Shaping an antibody Fv against Neut_2146

On the UPF0235 protein Neut_2146 of Nitrosomonas eutropha, this antibody Fv covers a surface formed by the N-terminal segment, a nearby strand and a helix near the C-terminus. Aromatic and aliphatic side chains lie there among glutamates. Nothing here is measured in an assay; all structures and outcomes are computed.

Target sequence: MGWYCLDRDHNLILKLYIQPGARQTEAIGVHGEELKIKLAAPPMDGKANRALAVFLAKRFNVPLKHITLKWGAQSRHKVVEIYQPVNGPEVLFNEIRAE

Starting binder: VH: QVQLQQSGPRLVRPSQTLSLTCAISGDSSPTKNRYFSWIRQSPSRGLEWLGRTSTKNSSDNKYAVSVESRITVNPDTSRNQFTLQLNSVTPEDTALYYCARLMPLSLKHFLILYWGQGTLVTVSS VL: QSALTQPASVSGSPGQSITISCTGTSSDGVNIDSVHWYQQHPDKAPKVLLYEVGIRASGVSSRFSGSKSGNTASLTISGLQAEDQADYHCQSFLSSGEMVFGGGTKLTVL

Binder residues carry HC or LC for the heavy or light chain and are numbered sequentially along each; residues without a prefix belong to the target. Each variant is built on and compared with the incumbent, the best design so far.

Which way, if any, do HC p.Arg34Lys, HC p.Phe36Leu and LC p.Glu98Val move binding? Predicted binding stays about level, and the incumbent remains. Lysine keeps the positive charge and the salt bridge that arginine makes with Glu26. The other two positions have no stable target contact before or after.

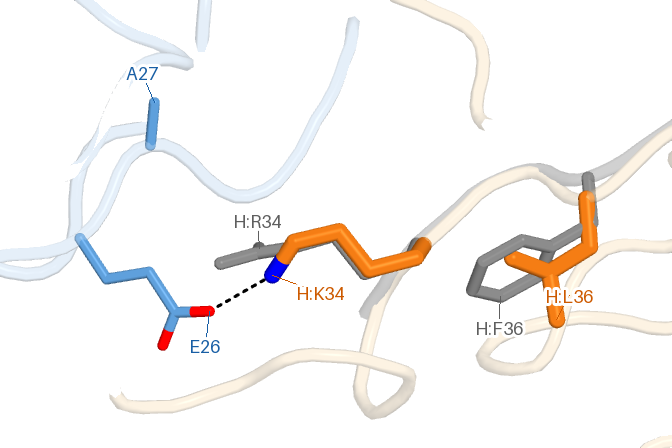
HC p.Arg34Lys and HC p.Phe36Leu with target Glu26 and Ala27, showing old side chains in gray, new ones in orange and target residues in blue. These views use one predicted model apiece and draw its polar contacts as dashes; the description keeps to bonds found in a majority of the models.

True or false: with HC p.Met103Asp, the binder no longer binds as well as the incumbent? True; it is predicted to bind far less well. This CDR-H3 methionine rests against Trp3, Pro89, Glu90 and Phe93, whereas the aspartate variant cannot be placed reliably. A short, charged side chain probably suits this largely nonpolar patch poorly, especially beside a glutamate.

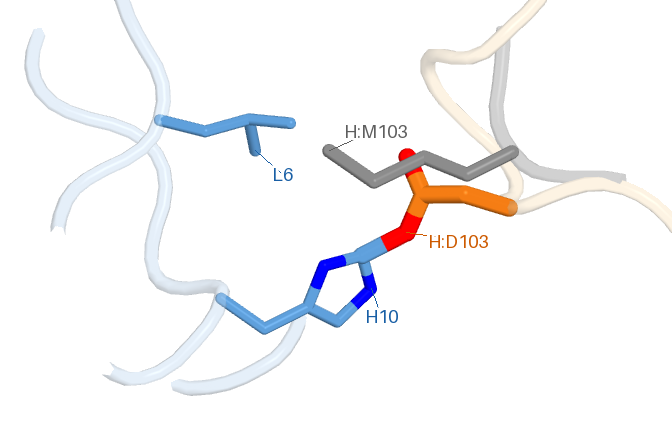
HC p.Met103Asp with target Leu6 and His10, the old binder overlaid on the new pose.

After HC p.Ser28Ile, HC p.Tyr114Asn and LC p.Glu52Val, how well does the binder bind? Probably far less well. Beforehand, the tyrosine lies against Asn94, the serine grazes Gln24 and Glu95, and the glutamate grazes Tyr4. Afterward no dependable arrangement emerges, and no single mutation can be blamed.

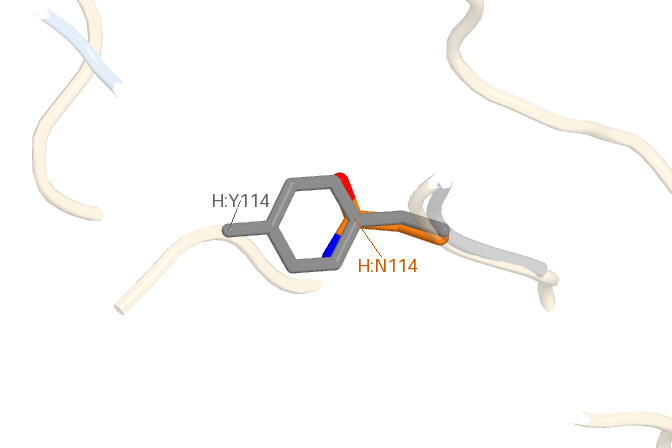
HC p.Tyr114Asn, the old binder overlaid on the new pose, with no target residue near enough to draw.

Could HC p.Pro104Gly weaken the interaction? Unlikely; it should stay similar, so the incumbent stands. Glycine gives up proline's packing against Val30 and Phe93 but keeps the backbone hydrogen bond to Trp3, which needs no side chain. New contacts elsewhere, with Asn94 and Glu95, may compensate.

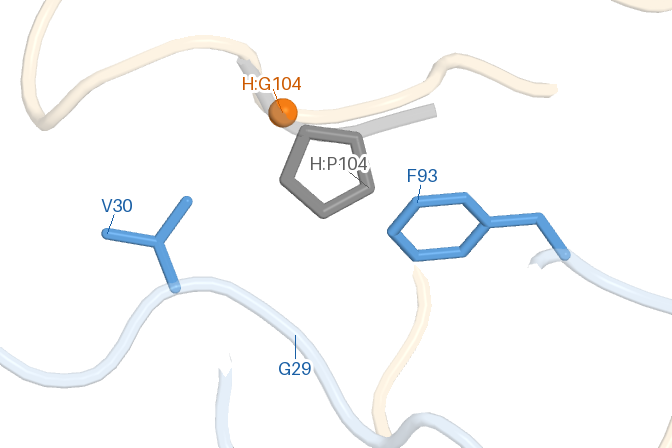
HC p.Pro104Gly with target Gly29, Val30 and Phe93.

Does the variant with HC p.Thr31Ser and LC p.Gly54Arg enhance binding? Yes, slightly, by prediction, and both mutations are kept. Neither old residue holds a stable contact. The serine now hydrogen-bonds to Glu26, as does HC Ser29, while HC Arg34 loses its salt bridge there. The new arginine only brushes Leu6 and Asp7. Either mutation could be responsible.

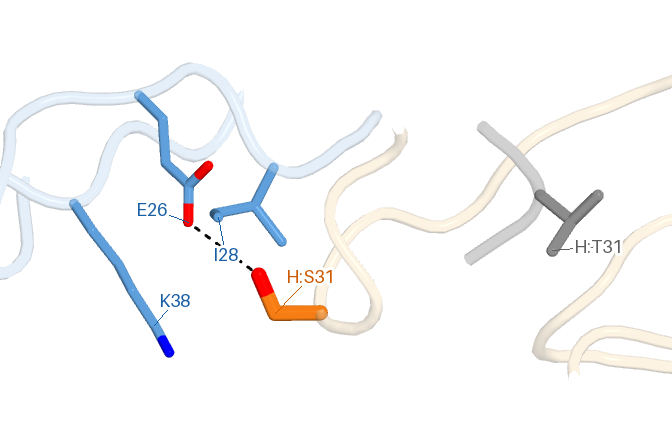
HC p.Thr31Ser with target Glu26, Ile28 and Lys38, the old binder overlaid on the new pose.

In what direction, if any, does LC p.Ala57Lys move binding? Upward, as computed, making this the incumbent. Alanine scarcely reaches Glu90, while lysine lies against it, and neighboring LC Ser58 gains packing with Asn87. Extra length and positive charge plausibly suit this acidic spot, although no salt bridge appears.

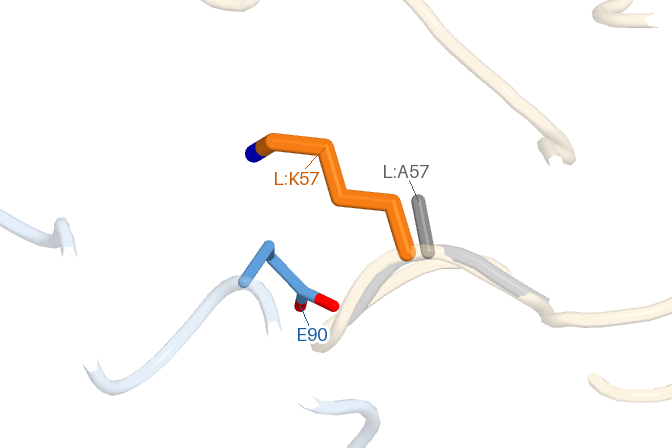
LC p.Ala57Lys with target Glu90.

True or false: HC p.Asn33Glu leaves binding below the incumbent's? False; modelled binding improves, and the mutation is carried forward. Both residues make the same backbone-to-backbone hydrogen bond with Ile28, and HC Leu107 loses its packing against Val30. These contacts do not explain the gain.

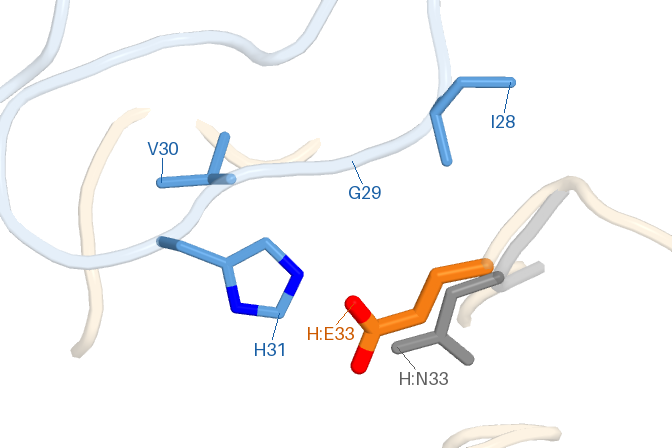
HC p.Asn33Glu with target Ile28, Gly29, Val30 and His31.

How well does the binder bind after HC p.Glu33Met? Probably less well, so glutamate stays. The backbone bond to Ile28 survives, but hydrogen bonds from HC Ser31 to Glu26 and LC Ser58 to Glu90 disappear. The cost may therefore be indirect.

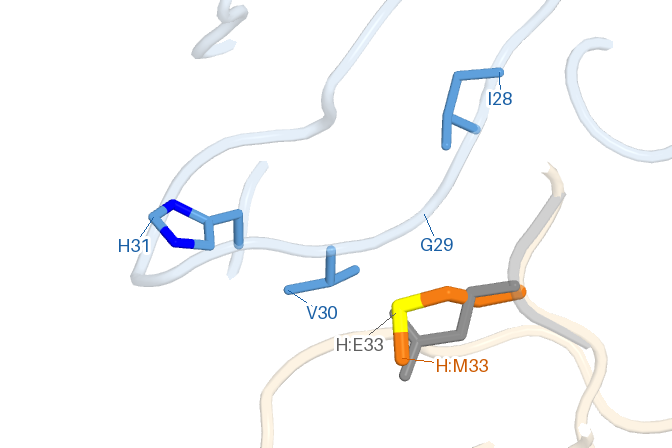
HC p.Glu33Met with target Ile28, Gly29, Val30 and His31.

Could HC p.Met103Lys with LC p.Ser58Thr weaken the interaction? Yes, it likely weakens it greatly. The incumbent's methionine occupies the patch around Trp3 and Phe93, and its serine hydrogen-bonds to Asn87 and Glu90; the variant has no trustworthy placement. A charge at HC position 103 is again suspect, though threonine may contribute.

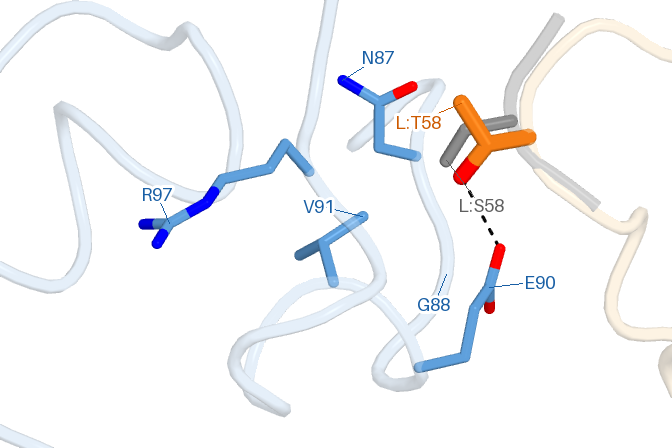
LC p.Ser58Thr with target Asn87, Gly88, Glu90, Val91 and Arg97.

Does HC p.Tyr114Leu enhance binding? No, it reduces predicted binding. Tyrosine lightly touches Phe93, Asn94 and Glu95, while leucine makes no lasting contact. Contacts elsewhere rearrange, with HC Met103 losing Pro89 and LC Glu52 losing Tyr4, so the ring may help seat the binder.

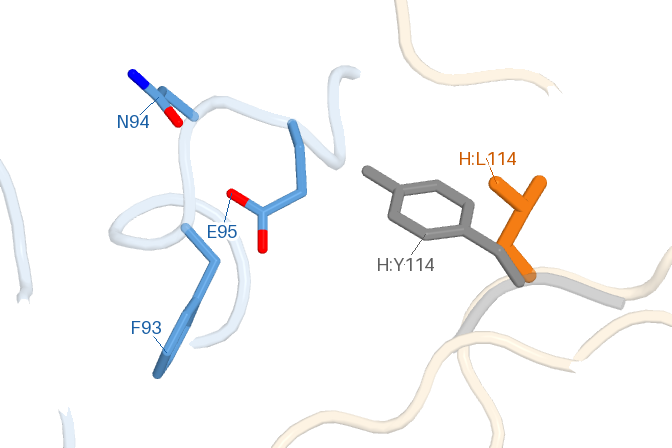
HC p.Tyr114Leu with target Phe93, Asn94 and Glu95.

Which way, if any, does HC p.Pro104Trp move binding? Downward, in the prediction. Tryptophan keeps the backbone bond to Trp3 and the Val30 contact but loses Phe93. The binder shifts, and LC Tyr51 loses part of its hold on Glu90. Since glycine is tolerated here, excess bulk is the likelier problem than the absence of proline.

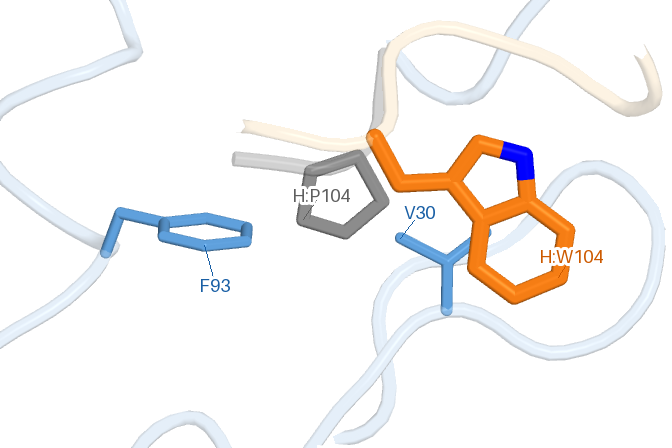
HC p.Pro104Trp with target Val30 and Phe93.

True or false: with LC p.Lys57Ala, binding falls short of the incumbent's? True; it is expected to be weaker. Packing against Glu90 dwindles to a light touch, and LC Ser58 loses a hydrogen bond to that residue. This reversal supports lysine's value, and lysine stays.

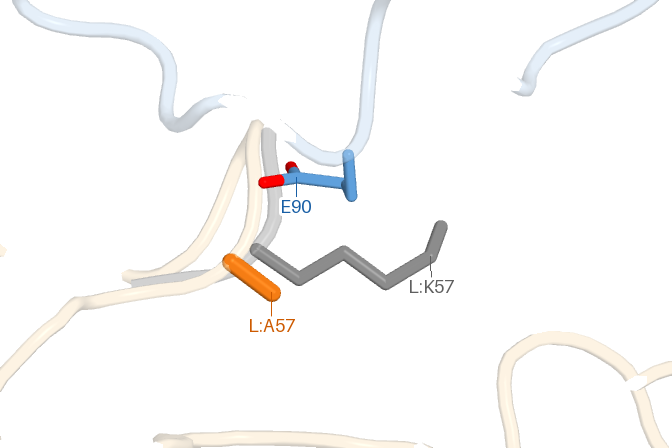
LC p.Lys57Ala with target Glu90.

After HC p.Lys32Tyr, HC p.Met103His and LC p.Arg54Leu, how well does the binder bind? Probably far less well. Tyrosine makes more contact than lysine, hydrogen-bonding to Glu26 and Lys38. However, histidine retains only Phe93 of methionine's partners, and leucine just skims Leu6, where arginine packs. The binder shifts, losing the serine bonds to Glu26 and the backbone bond to Ile28. Local gains need not improve the whole interface.

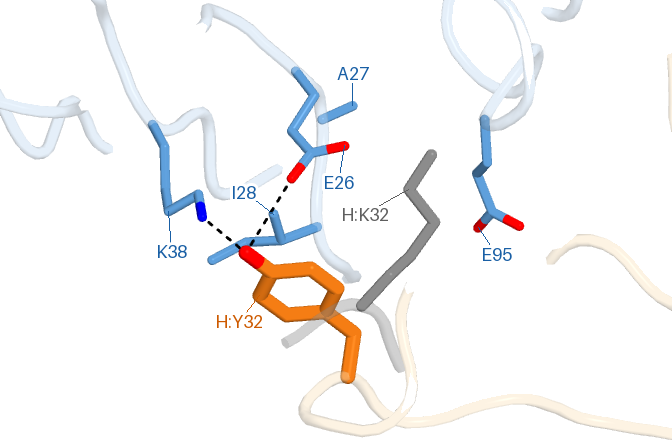
HC p.Lys32Tyr with target Glu26, Ala27, Ile28, Lys38 and Glu95.

Could HC p.Leu107Gln, LC p.Asp33Asn and LC p.Ser34Gly weaken the interaction? Unlikely; they should strengthen it, and all three join the incumbent. Leucine grazes Gly32, and glutamine also brushes Val30 and His31. Neither LC position holds a stable contact before or after. HC Glu33 trades its backbone bond for packing against Ile28 and a salt bridge with Lys38. The credit cannot be divided.

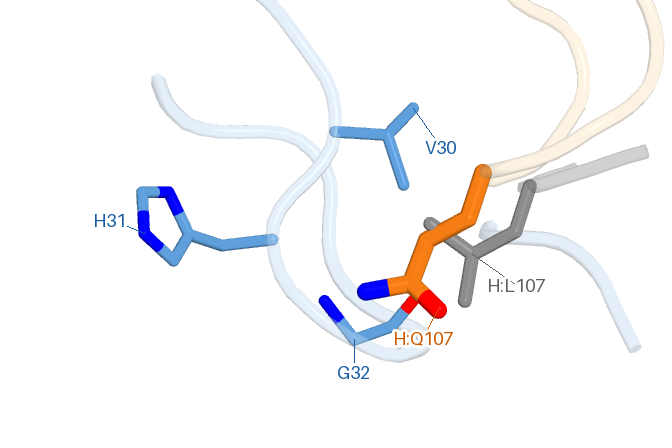
HC p.Leu107Gln with target Val30, His31 and Gly32.

Does the variant with HC p.Glu33Asn and HC p.Gln107Leu enhance binding? No, computed binding is essentially unaltered, and neither reversal is kept. Asparagine loses the Lys38 salt bridge but restores the backbone bond to Ile28, while leucine settles against Val30. The effects may cancel, or both may be small in this background.

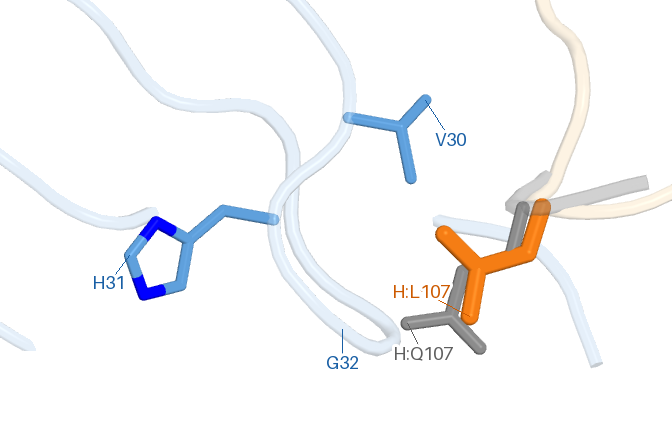
HC p.Gln107Leu with target Val30, His31 and Gly32.

In what direction, if any, does HC p.Ser28Leu move binding? Slightly upward, as modelled, and leucine is retained. Serine grazes Gln24 and Glu95, whereas leucine has no stable partner. HC Glu33 returns from the salt bridge to its backbone bond, and LC Arg54 meets Leu6. No direct contact accounts for the small gain.

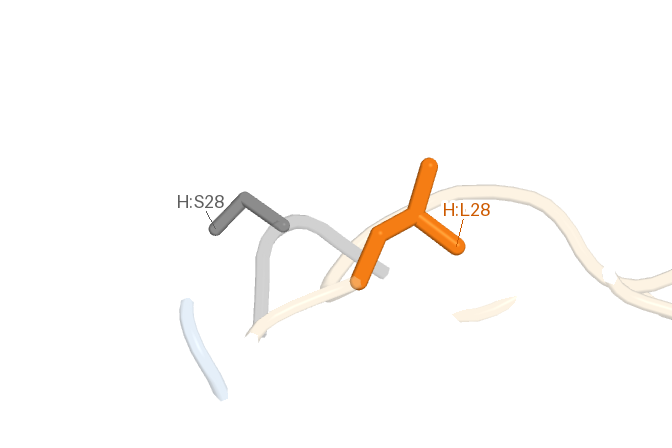
HC p.Ser28Leu, the old binder overlaid on the new pose, with no target residue near enough to draw.

True or false: with HC p.Arg101Ile and LC p.Ser58Asn, the binder no longer matches the incumbent's binding? False; it is predicted to bind better, and both mutations are kept. Neither arginine nor isoleucine holds a stable contact here. Asparagine drops serine's side-chain hydrogen bonds to Asn87, Gly88 and Glu90, keeps the backbone bond to Glu90 and the packing against Asn87, and reaches Val91. Neither mutation is tested alone.

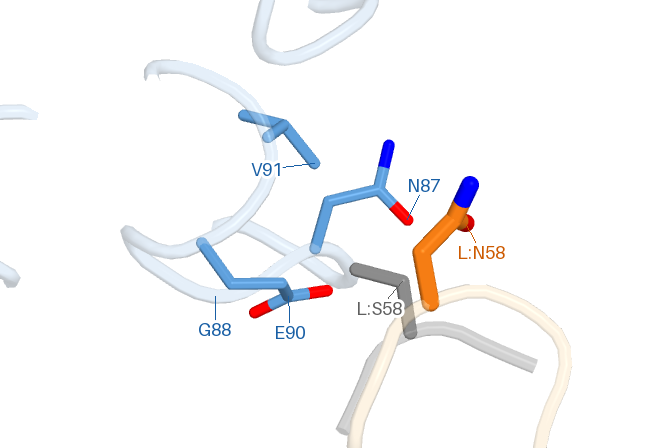
LC p.Ser58Asn with target Asn87, Gly88, Glu90 and Val91.

This last variant is the best overall and is predicted to bind far better than the start. Its HC carries p.Ser28Leu, p.Thr31Ser, p.Asn33Glu, p.Arg101Ile and p.Leu107Gln; its LC carries p.Asp33Asn, p.Ser34Gly, p.Gly54Arg, p.Ala57Lys and p.Ser58Asn.

Final binder: VH: QVQLQQSGPRLVRPSQTLSLTCAISGDLSPSKERYFSWIRQSPSRGLEWLGRTSTKNSSDNKYAVSVESRITVNPDTSRNQFTLQLNSVTPEDTALYYCAILMPLSQKHFLILYWGQGTLVTVSS VL: QSALTQPASVSGSPGQSITISCTGTSSDGVNINGVHWYQQHPDKAPKVLLYEVRIRKNGVSSRFSGSKSGNTASLTISGLQAEDQADYHCQSFLSSGEMVFGGGTKLTVL

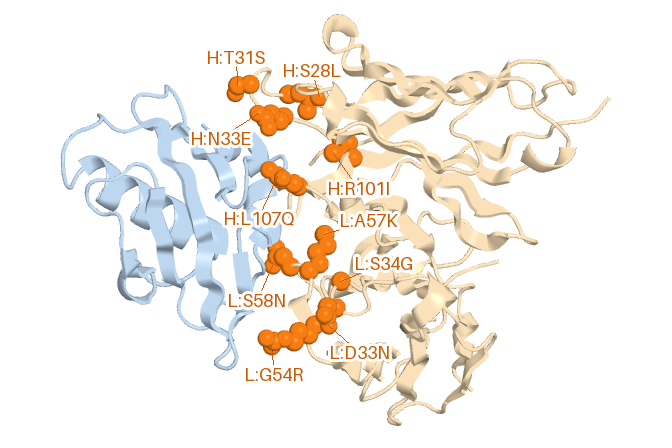
The final complex, with the target pale blue, the binder pale orange and side chains that differ from the start as orange spheres.

The predictions favor a nonpolar CDR-H3 center, with HC Met103, HC Pro104 and HC Leu113 around Phe93, and HC Leu105 against Tyr4. HC position 104 suits a compact residue whose backbone bonds to Trp3. Glu90 is best surrounded by the ring and hydroxyl of LC Tyr51, the long, positive LC Lys57 and the backbone of LC Asn58. In CDR-H1, the favored design offers small hydroxyl side chains, HC Ser29 and HC Ser31, to Glu26, and a polar residue at HC position 33 pairs its backbone with Ile28.

The predictions argue against aspartate at HC position 103, and less directly against lysine or histidine, which are tried only in combinations. They also disfavor tryptophan at HC position 104, methionine at HC position 33, leucine in place of HC Tyr114, and shortening LC Lys57 to alanine.